# Substitutions in a nanobody designed against RNA 2',3'-cyclic phosphodiesterase

The target was RNA 2',3'-cyclic phosphodiesterase from Pseudomonadota.

Target sequence: MKCFIGLPAAPSVINKLVDAQDRALSFDAGARPVPKENFHLTLAFIGEIEPDKARLIAQLLPLTTDFNGKSWLIDNSGLFIRPQVAWVGGSASPEIEHLARESREILDRLHISYDKGRFKPHITILRKSHLAEPVIQHPFEWPILRPRIFESRLNSDGRREYVPL

Starting nanobody, numbered sequentially rather than by an antibody scheme: QVQLQESGGGLVQAGGSLRLSCAASGTISNIDMMGWYRQAPGKEREFVAAILSDGSTQYADSVKGRFTISRDNAKNTVYLQMNSLKPEDTAVYYCAVELVFGTISEDIRYWGQGTQVTVSS

Here is the predicted structure of the unmutated complex.
């Protein structure tokens, strides 16, 4: 099963992300909006793993640090040019960096392969994007929820969905 | 950039067969999914079939048993063998490929330009 460790979008942030997405589309009409149910922040990208290992990760993630009541200030936007991904984010968050490290430590302890590249925290809002304009007019807080392991699967309509395990 | 070259569309009588192909080229690595979608006039684009990186396949119920998806990993090419074609299969068929960008933890879908399939009664 194809998996990643990530932070779900809190209900309170969904409309703010949709607003940023709508503003970005006004500058970039050919881009494809990310469905609101798919908003997330990836902490560690795993890829294909055995279901038994995914269950072990799910059992260990509740032991990560609980940052309940903390948030990440979203005040920035940008583009990853090669994948054509428009994103929103902010200055470094010690809490999110800590959760990314704890997530990688779990994977290392279980001998599970994952992408070891530099951690670049972001929330994807558009695909096929050429966004060149900033889209955050009013900074908002991203509530830091507990990490979850997600299965990335193709649903019956052939659309990508992210299902927490 | 990723480029998708579709071929094999055309006009065929009901009960006939066609084979679509789609070659992926450009800056491609770590292909996660190759698939086919279709759009009939006045309708939304719908899923037809996909083959995933683990070799598993998925089919829409409307084509199950009539269509077969396969891939050639060496050529980065996906095929759709369409048998027992019906007038309802008339559509523009689009190739889709998903690439994994692990450094930014993104799966990115790319689309072809489409190839017309017309099934006459």
């Amino acid at each position: 099963m194809k998996c990643f460790i990530g932070l779900p979008a809190a209900p309170s942030v969904i409309n703010k992300l949709v607003d940023a997405q709508d503003r970005a589309l006004s500058f970039d009409a050919g881009a494809r909006p990310v469905p609101k149910e798919n908003f997330h922040l990836t902490l560690a990208f795993i890829g294909e793993i055995e279901p038994d290992k995914a269950r072990l990760i799910a059992q260990l993630l509740p032991l990560t640090t609980d940052f309940n009541g903390k948030s990440w200030l979203i005040d920035n936007s940008g583009l990853f040019i090669r994948p054509q991904v428009a994103w929103v984010g902010g200055s470094a968050s010690p809490e999110i960096e800590h959760l990314a490290r704890e997530s990688r430590e779990i994977l290392d302890r279980l001998h599970i392969s994952y992408d070891k590249g530099r951690f670049k925290p972001h929330i994807t809002i558009l695909r096929k994007s050429h966004l060149a304009e900033p889209v955050i007019q009013h900074p908002f807080e991203w509530p830091i929820l507990r990490p979850r392991i997600f299965e990335s699967r193709l649903n019956s309509d052939g659309r990508r969905e992210y299902v927490p395990l | 950039q990723v480029q998708l070259q579709e071929s094999g569309g055309g006009l065929v009588q009901a009960g006939g067969s066609l084979r679509l192909s789609c070659a992926a080229s450009g800056t491609i690595s770590n292909i996660d999914m190759m698939g086919w979608y279709r759009q009939a006039p006045g309708k939304e684009r719908e899923f037809v079939a996909a083959i995933l990186s683990d070799g598993s396949t998925q089919y829409a119920d409307s084509v199950k048993g009539r269509f077969t998806i396969s891939r050639d990993n060496a050529k980065n090419t996906v095929y759709l063998q369409m048998n027992s074609l019906k007038p309802e299969d008339t559509a523009v068929y689009y190739c889709a490929v998903e690439l994994v960008f692990g450094t930014i933890s993104e799966d990115i879908r790319y689309w072809g330009q489409g190839t017309q399939v017309t099934v006459s009664s």

All structures, and all judgments of whether binding rose, fell or held steady, came from computation rather than measurement.

## CDR3 and the neighboring loops

The first mutant carried valine in place of Ala50, leucine in place of Ile104, threonine in place of Ser105 and glycine in place of Tyr110. In CDR3, Ile104 had packed against target Phe80 and Pro83, and Ser105 against Thr42 and Phe45; the other two only grazed the target. Predicted binding was far weaker than for the starting design, which remained the parent. No reliable pose emerged to explain the loss.

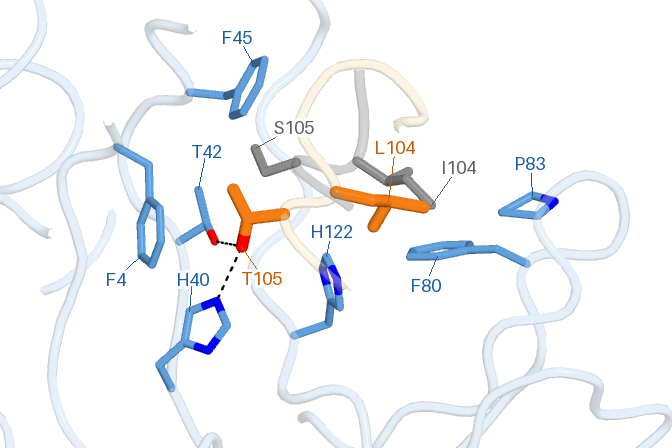
Leucine in place of Ile104 and threonine in place of Ser105 near target Phe45, Phe80 and Pro83, with old side chains gray, new ones orange and target residues blue. The close-ups each come from a single predicted structure, whose polar contacts are dashed; the discussion ignores those that don't recur across predictions.

The next mutant had isoleucine in place of Thr27, asparagine in place of Asp32, proline in place of Phe101 and asparagine in place of Thr103. Asp32, in CDR1, had formed salt bridges with target Lys2 and Arg160. Phe101 had rested on target Pro83, the Thr103 backbone had hydrogen-bonded to Asp115, and Thr27 had made no lasting contact. This mutant was far inferior by the score. Neutral Asn32 still touched Lys2 but could form neither salt bridge, a plausible part of the cost.

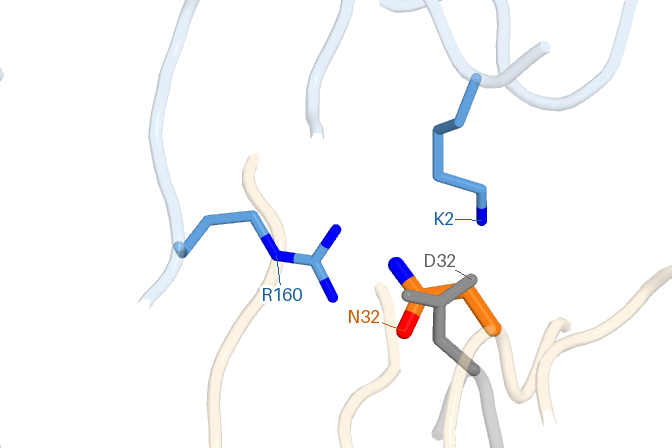
Asparagine in place of Asp32, with target Lys2 and Arg160.

Another mutant combined glutamate in place of Thr103, valine in place of Ile104, histidine in place of Ser105 and asparagine in place of Asp107. The first three originally contacted target Asp115, Phe80 and Phe45, respectively, while Asp107 paired with Lys2. Predicted affinity was higher, and this mutant became the parent. Val104 preserved the nonpolar packing, and His105 reached target Asp115 as well as Thr42 and Phe45. Asn107 lost the salt bridge but kept a backbone hydrogen bond to target Arg127, and Glu103 made only glancing contacts. The histidine ring may have filled its site better, although no substitution was tested alone.

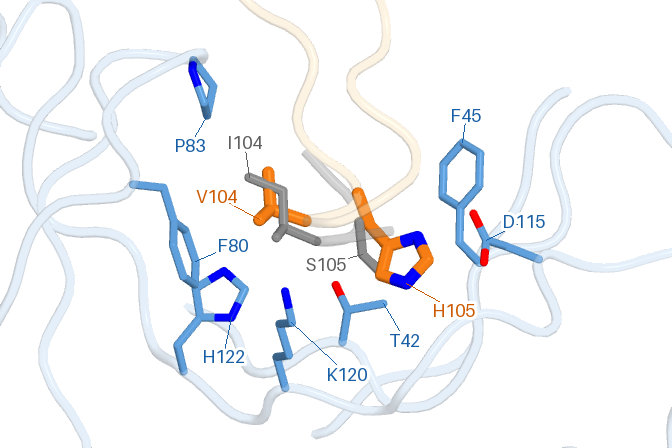
Valine in place of Ile104 and histidine in place of Ser105, with target Thr42, Phe45, Phe80, Pro83 and Asp115.

## CDR2 and the CDR3 contacts around target Pro83

Phenylalanine in place of Ser53 altered a CDR2 residue that hydrogen-bonded to target Lys2. The substitution was predicted to impair binding and was dropped. The ring lay against target Lys2 and Glu48, probably a poor exchange for a hydroxyl in such charged surroundings.

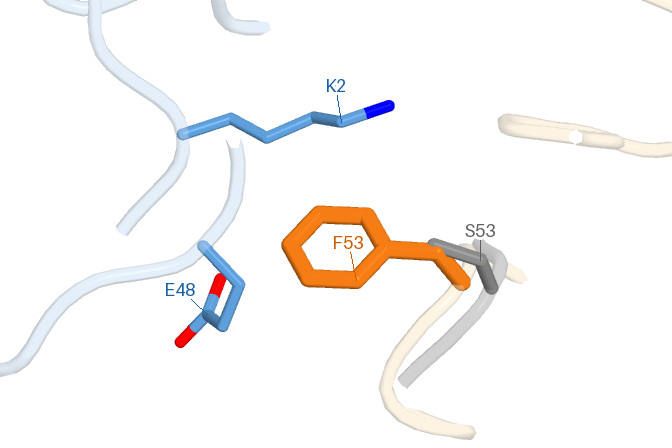
Phenylalanine in place of Ser53, with target Lys2 and Glu48.

Tyrosine in place of Phe101 added a hydroxyl to a ring that lay on target Arg82 and Pro83. Predicted binding was essentially unchanged, and the parent was kept. Tyr101 still covered Pro83, and its hydroxyl found no partner.

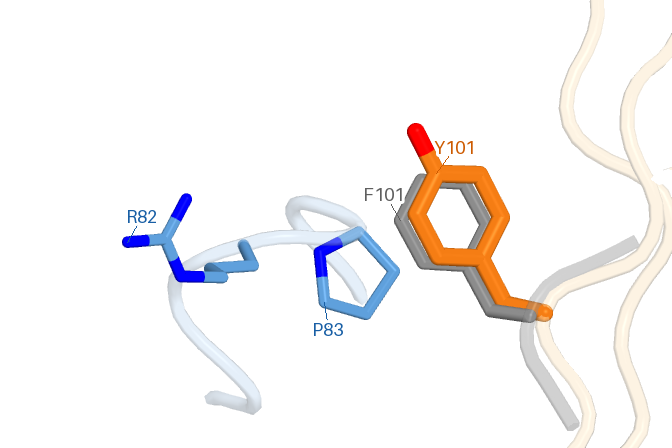
Tyrosine in place of Phe101, with target Arg82 and Pro83.

Tyrosine in place of Asp32 was then joined by arginine in place of Leu52, isoleucine in place of Phe101 and lysine in place of Ile108. Asp32 had held its salt bridges, Leu52 had brushed target Leu154, and the other two had packed on Pro83. Predicted affinity was much lower, with no dependable pose. Removing an acid and adding positive charge near target Lys2 and Arg160 may have been unfavorable.

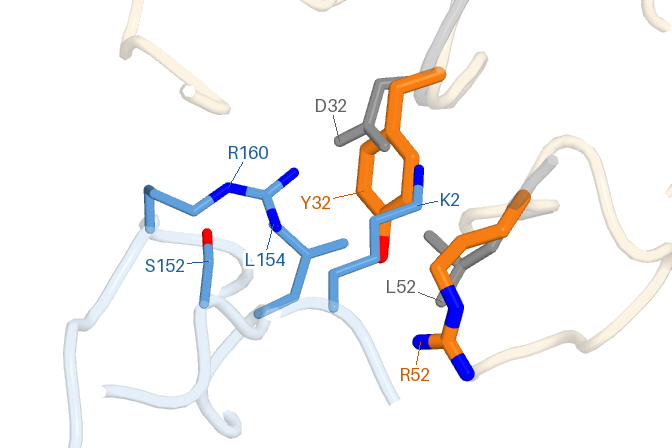
Tyrosine in place of Asp32 and arginine in place of Leu52, laid onto the parent's pose near target Lys2, Leu154 and Arg160.

Valine in place of Glu106 replaced a residue that packed on target Val85, hydrogen-bonded to Thr124 and formed a salt bridge with Arg127. The mutant was comparable by the score and was not adopted. Val106 scarcely reached the target, so the glutamate's contacts apparently gave little net benefit, perhaps because burying a charge carries its own cost.

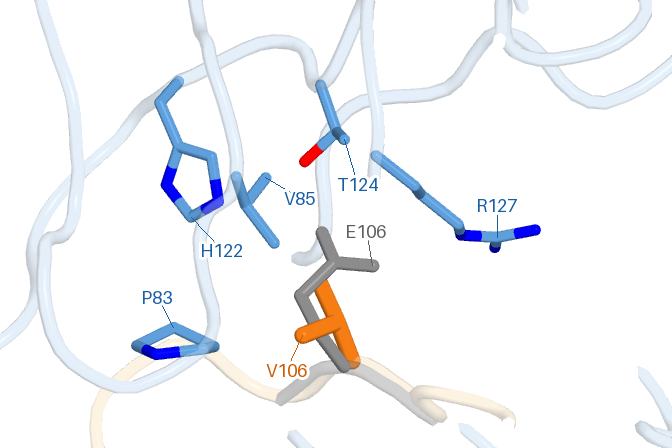
Valine in place of Glu106, with target Val85, Thr124 and Arg127.

A further mutant had proline in place of Leu52, leucine in place of Phe101, tyrosine in place of Asn107 and arginine in place of Tyr110. Leu52 had lightly touched target Leu154, Phe101 and Tyr110 had lain near Arg82, and the Asn107 backbone had bonded to Arg127. Predicted binding was weaker, so the parent stood. Pro52 lost contact, whereas Tyr107 added packing on target Ser152 and Arg160, and Arg110 hydrogen-bonded to Gln84. These contacts did not readily explain the decline.

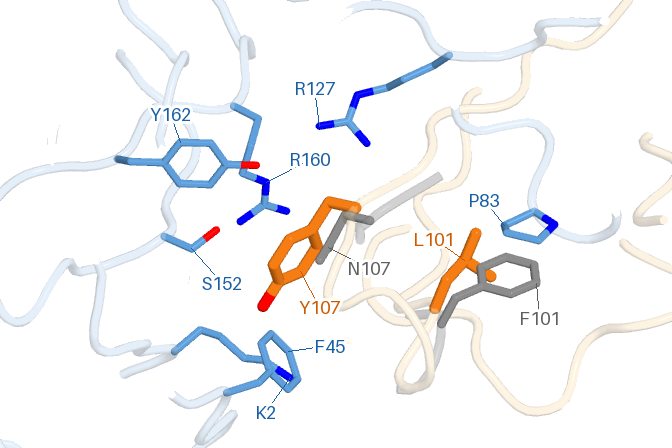
Tyrosine in place of Asn107 and leucine in place of Phe101, with target Pro83, Arg127, Ser152 and Arg160.

Glutamate in place of Asp32 was tested with proline in place of Val100, isoleucine in place of Phe101 and proline in place of Val104. Besides the Asp32 salt bridges, these sites had supplied packing on target Phe45, Phe80, Arg82 and Pro83. The combination was predicted to impair binding severely. The pose shifted: Pro100 left target Phe45, Pro104 moved onto it, and Glu32 paired only with Lys2. The prolines may have forced a different shape on CDR3.

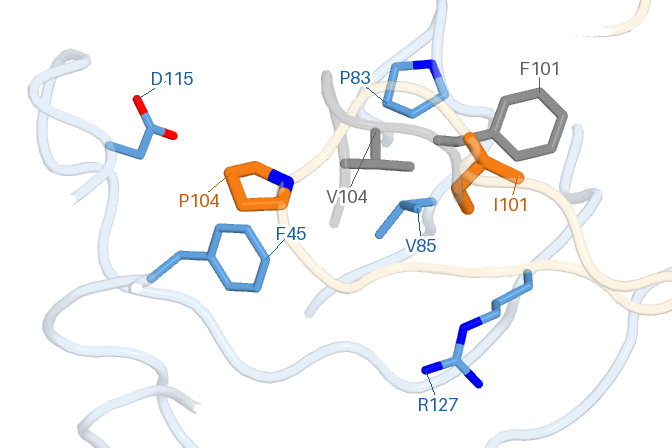
Isoleucine in place of Phe101 and proline in place of Val104 near target Phe45, Pro83 and Asp115, with the parent laid onto the mutant's pose.

The following mutant bore serine in place of Leu52, methionine in place of Phe101, lysine in place of Glu103 and leucine in place of Ile108. Phe101 and Ile108 had packed on target Pro83, while Leu52 had skimmed Leu154 and Glu103 had skimmed Arg82, Asp115 and Lys120. It was markedly inferior by the score. Leu108 moved toward target Arg127, and binder Ser53 lost its hydrogen bond. Reversing the charge at 103 near basic target residues may also have contributed.

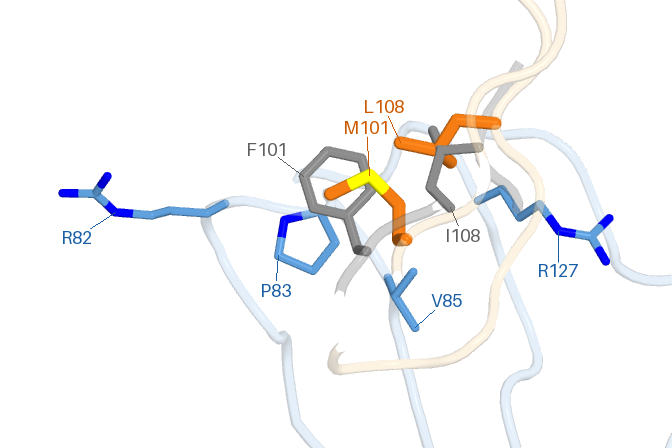
Leucine in place of Ile108 and methionine in place of Phe101, with target Arg82, Pro83 and Arg127.

## The surfaces around target Phe45 and Leu154

Arginine in place of Gly102 put a long side chain where CDR3 had only grazed target Asp115. The substitution was predicted to improve binding and was carried into the parent. Arg102 packed on target Phe45, and the gain probably came from reaching aromatic and acidic surface that glycine could not.

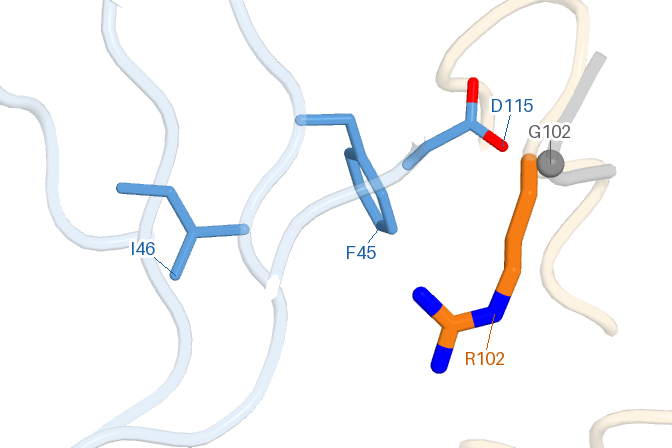
Arginine in place of Gly102, with target Phe45 and Asp115.

Next came asparagine in place of Asp32, arginine in place of Leu52, valine in place of Phe101 and methionine in place of Arg102. The original residues had engaged target Lys2 and Arg160, Leu154, Arg82 and Pro83, and Phe45, respectively. Predicted affinity was far lower, and no trustworthy pose was found. Charge may again have mattered, since binder positions 32 and 52 both became more positive beside a basic patch.

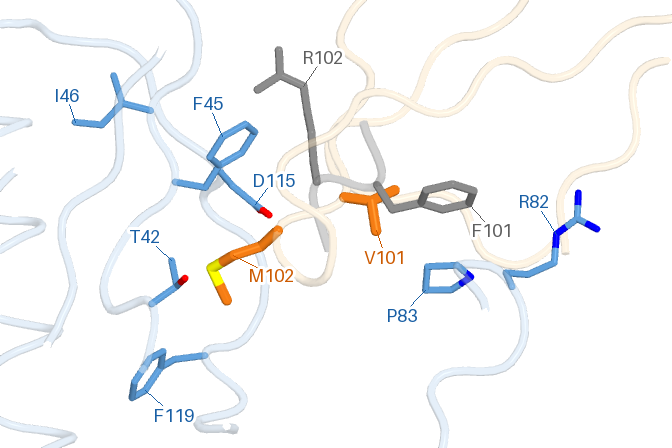
Methionine in place of Arg102 and valine in place of Phe101, with target Phe45, Arg82, Pro83 and Asp115.

Glutamate in place of Leu52 introduced an acid where the parent packed on target Leu154. Predicted binding held steady, and leucine was retained. Glu52 formed salt bridges with target Lys2 and Arg160, but binder Asp32 lost its link to Arg160, suggesting that the acids competed for the same partner.

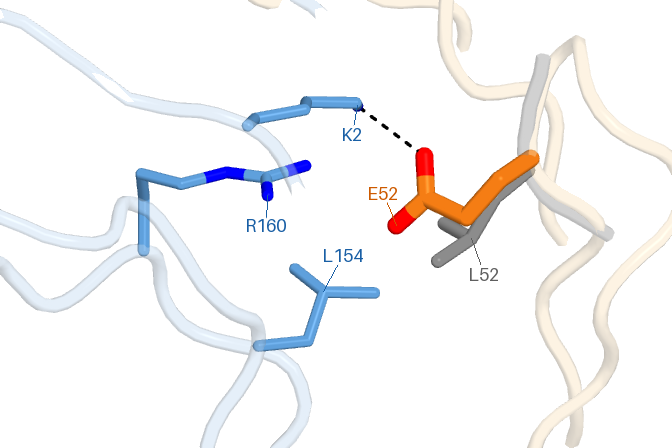
Glutamate in place of Leu52, with target Lys2, Leu154 and Arg160.

## The CDR3 contacts from target Pro83 to Phe45

Tyrosine in place of Phe101, whose ring still lay on target Arg82 and Pro83, was also tested in the Arg102 parent. The two were equivalent by the score, and phenylalanine stayed. Tyr101 reproduced both contacts, so the hydroxyl appeared to add nothing.

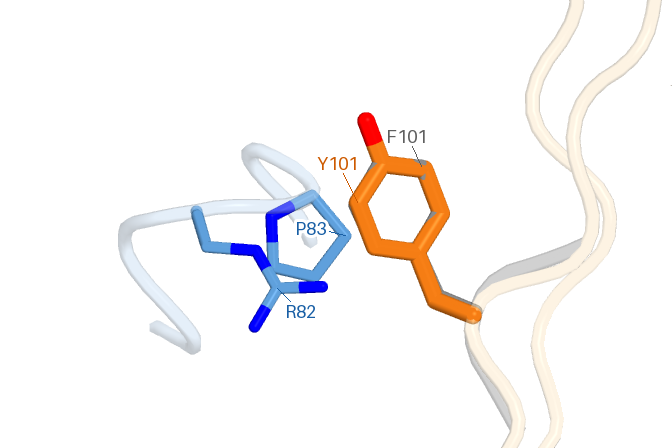
Tyrosine in place of Phe101 in the Arg102 parent, with target Arg82 and Pro83.

Serine in place of Phe101 removed that ring from the same target residues. Predicted affinity was about the same, and the parent was kept. Ser101 hardly touched the target, but binder Glu103 settled on Phe80 and Pro83, and binder Arg102 left Phe45 to pair with Asp115. Neighboring residues thus seemed able to compensate.

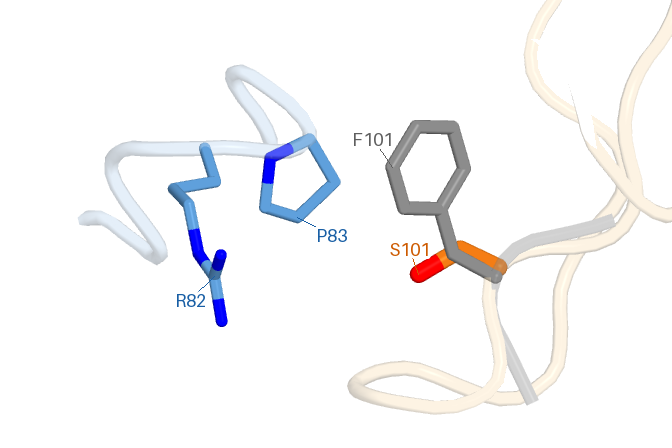
Serine in place of Phe101, with target Arg82 and Pro83.

Another combination had glutamate in place of Asp32, tyrosine in place of Arg102, leucine in place of Val104 and leucine in place of Ile108. Asp32 had bridged target Lys2 and Arg160, and the others had packed on Phe45, Phe80, Pro83 and Arg127. Predicted binding was much weaker. Glu32 kept only the Arg160 bridge, Leu104 lacked valine's backbone hydrogen bond to target His122, and Leu108 lost Arg127. Most packing survived, so the contacts only partly explained so large a loss.

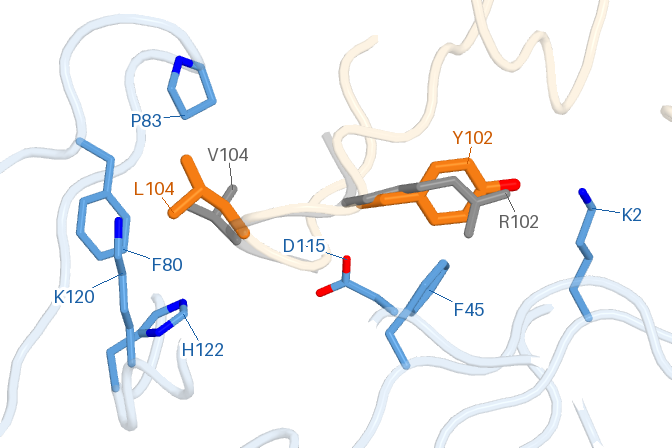
Leucine in place of Val104 and tyrosine in place of Arg102, with target Phe45, Phe80, Pro83 and His122.

Phenylalanine in place of Val100 enlarged a side chain that rested on target Phe45. This mutant was superior by the score and was retained. Phe100 packed on Phe45, binder Arg102 moved off that ring, and binder His105 gained a hydrogen bond to target Asp115. An aromatic partner probably covered Phe45 better than valine had.

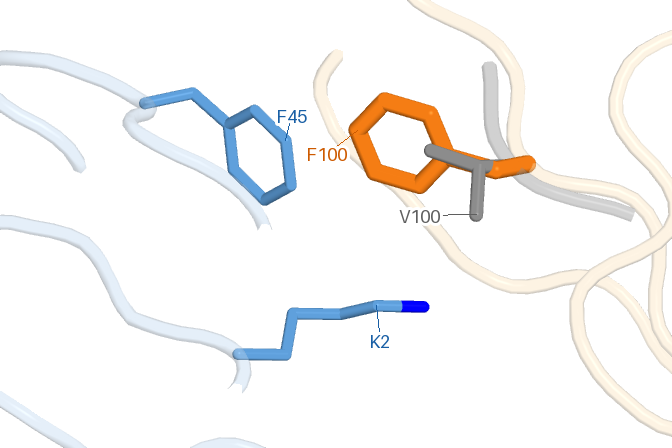
Phenylalanine in place of Val100, with target Lys2 and Phe45.

## The interface as a whole

The best design carried Phe100, Arg102, Glu103, Val104, His105 and Asn107, all in CDR3. Its interface was modelled with confidence, and its predicted binding was far stronger than that of the starting nanobody.

Final sequence: QVQLQESGGGLVQAGGSLRLSCAASGTISNIDMMGWYRQAPGKEREFVAAILSDGSTQYADSVKGRFTISRDNAKNTVYLQMNSLKPEDTAVYYCAVELFFREVHENIRYWGQGTQVTVSS

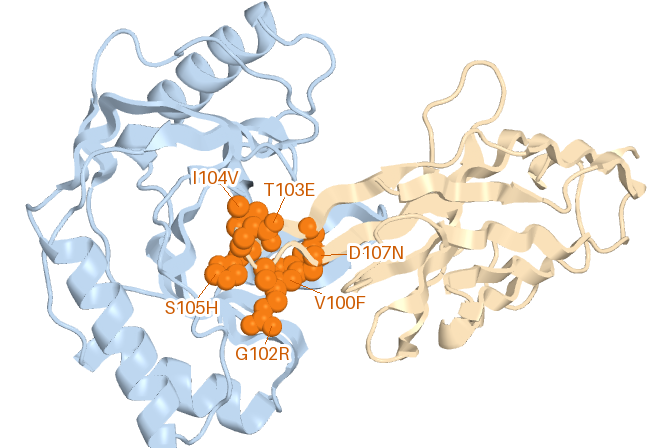
The final complex, with the target pale blue, the binder pale orange and side chains that differ from the start as orange spheres.

The predictions favored a CDR3 that covered target Phe45 and engaged Asp115. Phenylalanine at binder position 100 and arginine at 102 each helped as single substitutions, and the arginine ultimately formed a salt bridge with Asp115. His105 contacted both target residues, Val104 packed on Phe80 and Pro83, Glu103 paired with Arg82, and the Asn107 backbone bonded to Arg127, although these four were supported only as a group.

Beside target Lys2 and Arg160, the predictions favored acidic or small polar side chains, namely binder Asp32, Glu98 and Ser53. Every mutant that replaced Asp32 fared far worse, though each carried other substitutions. Framework Tyr37 and Phe47, against target Gly158, and CDR2 Gln58, bonded to the Leu154 backbone, completed the interface but were never varied.

Binder position 101 tolerated tyrosine or serine, 106 tolerated valine, and 52 tolerated glutamate. The clearest substitution to avoid was a bulky ring at 53. Prolines in CDR3, arginine at 52, leucine at 104 and replacements of Ile108 also appeared disfavored, but only on the evidence of combined mutants.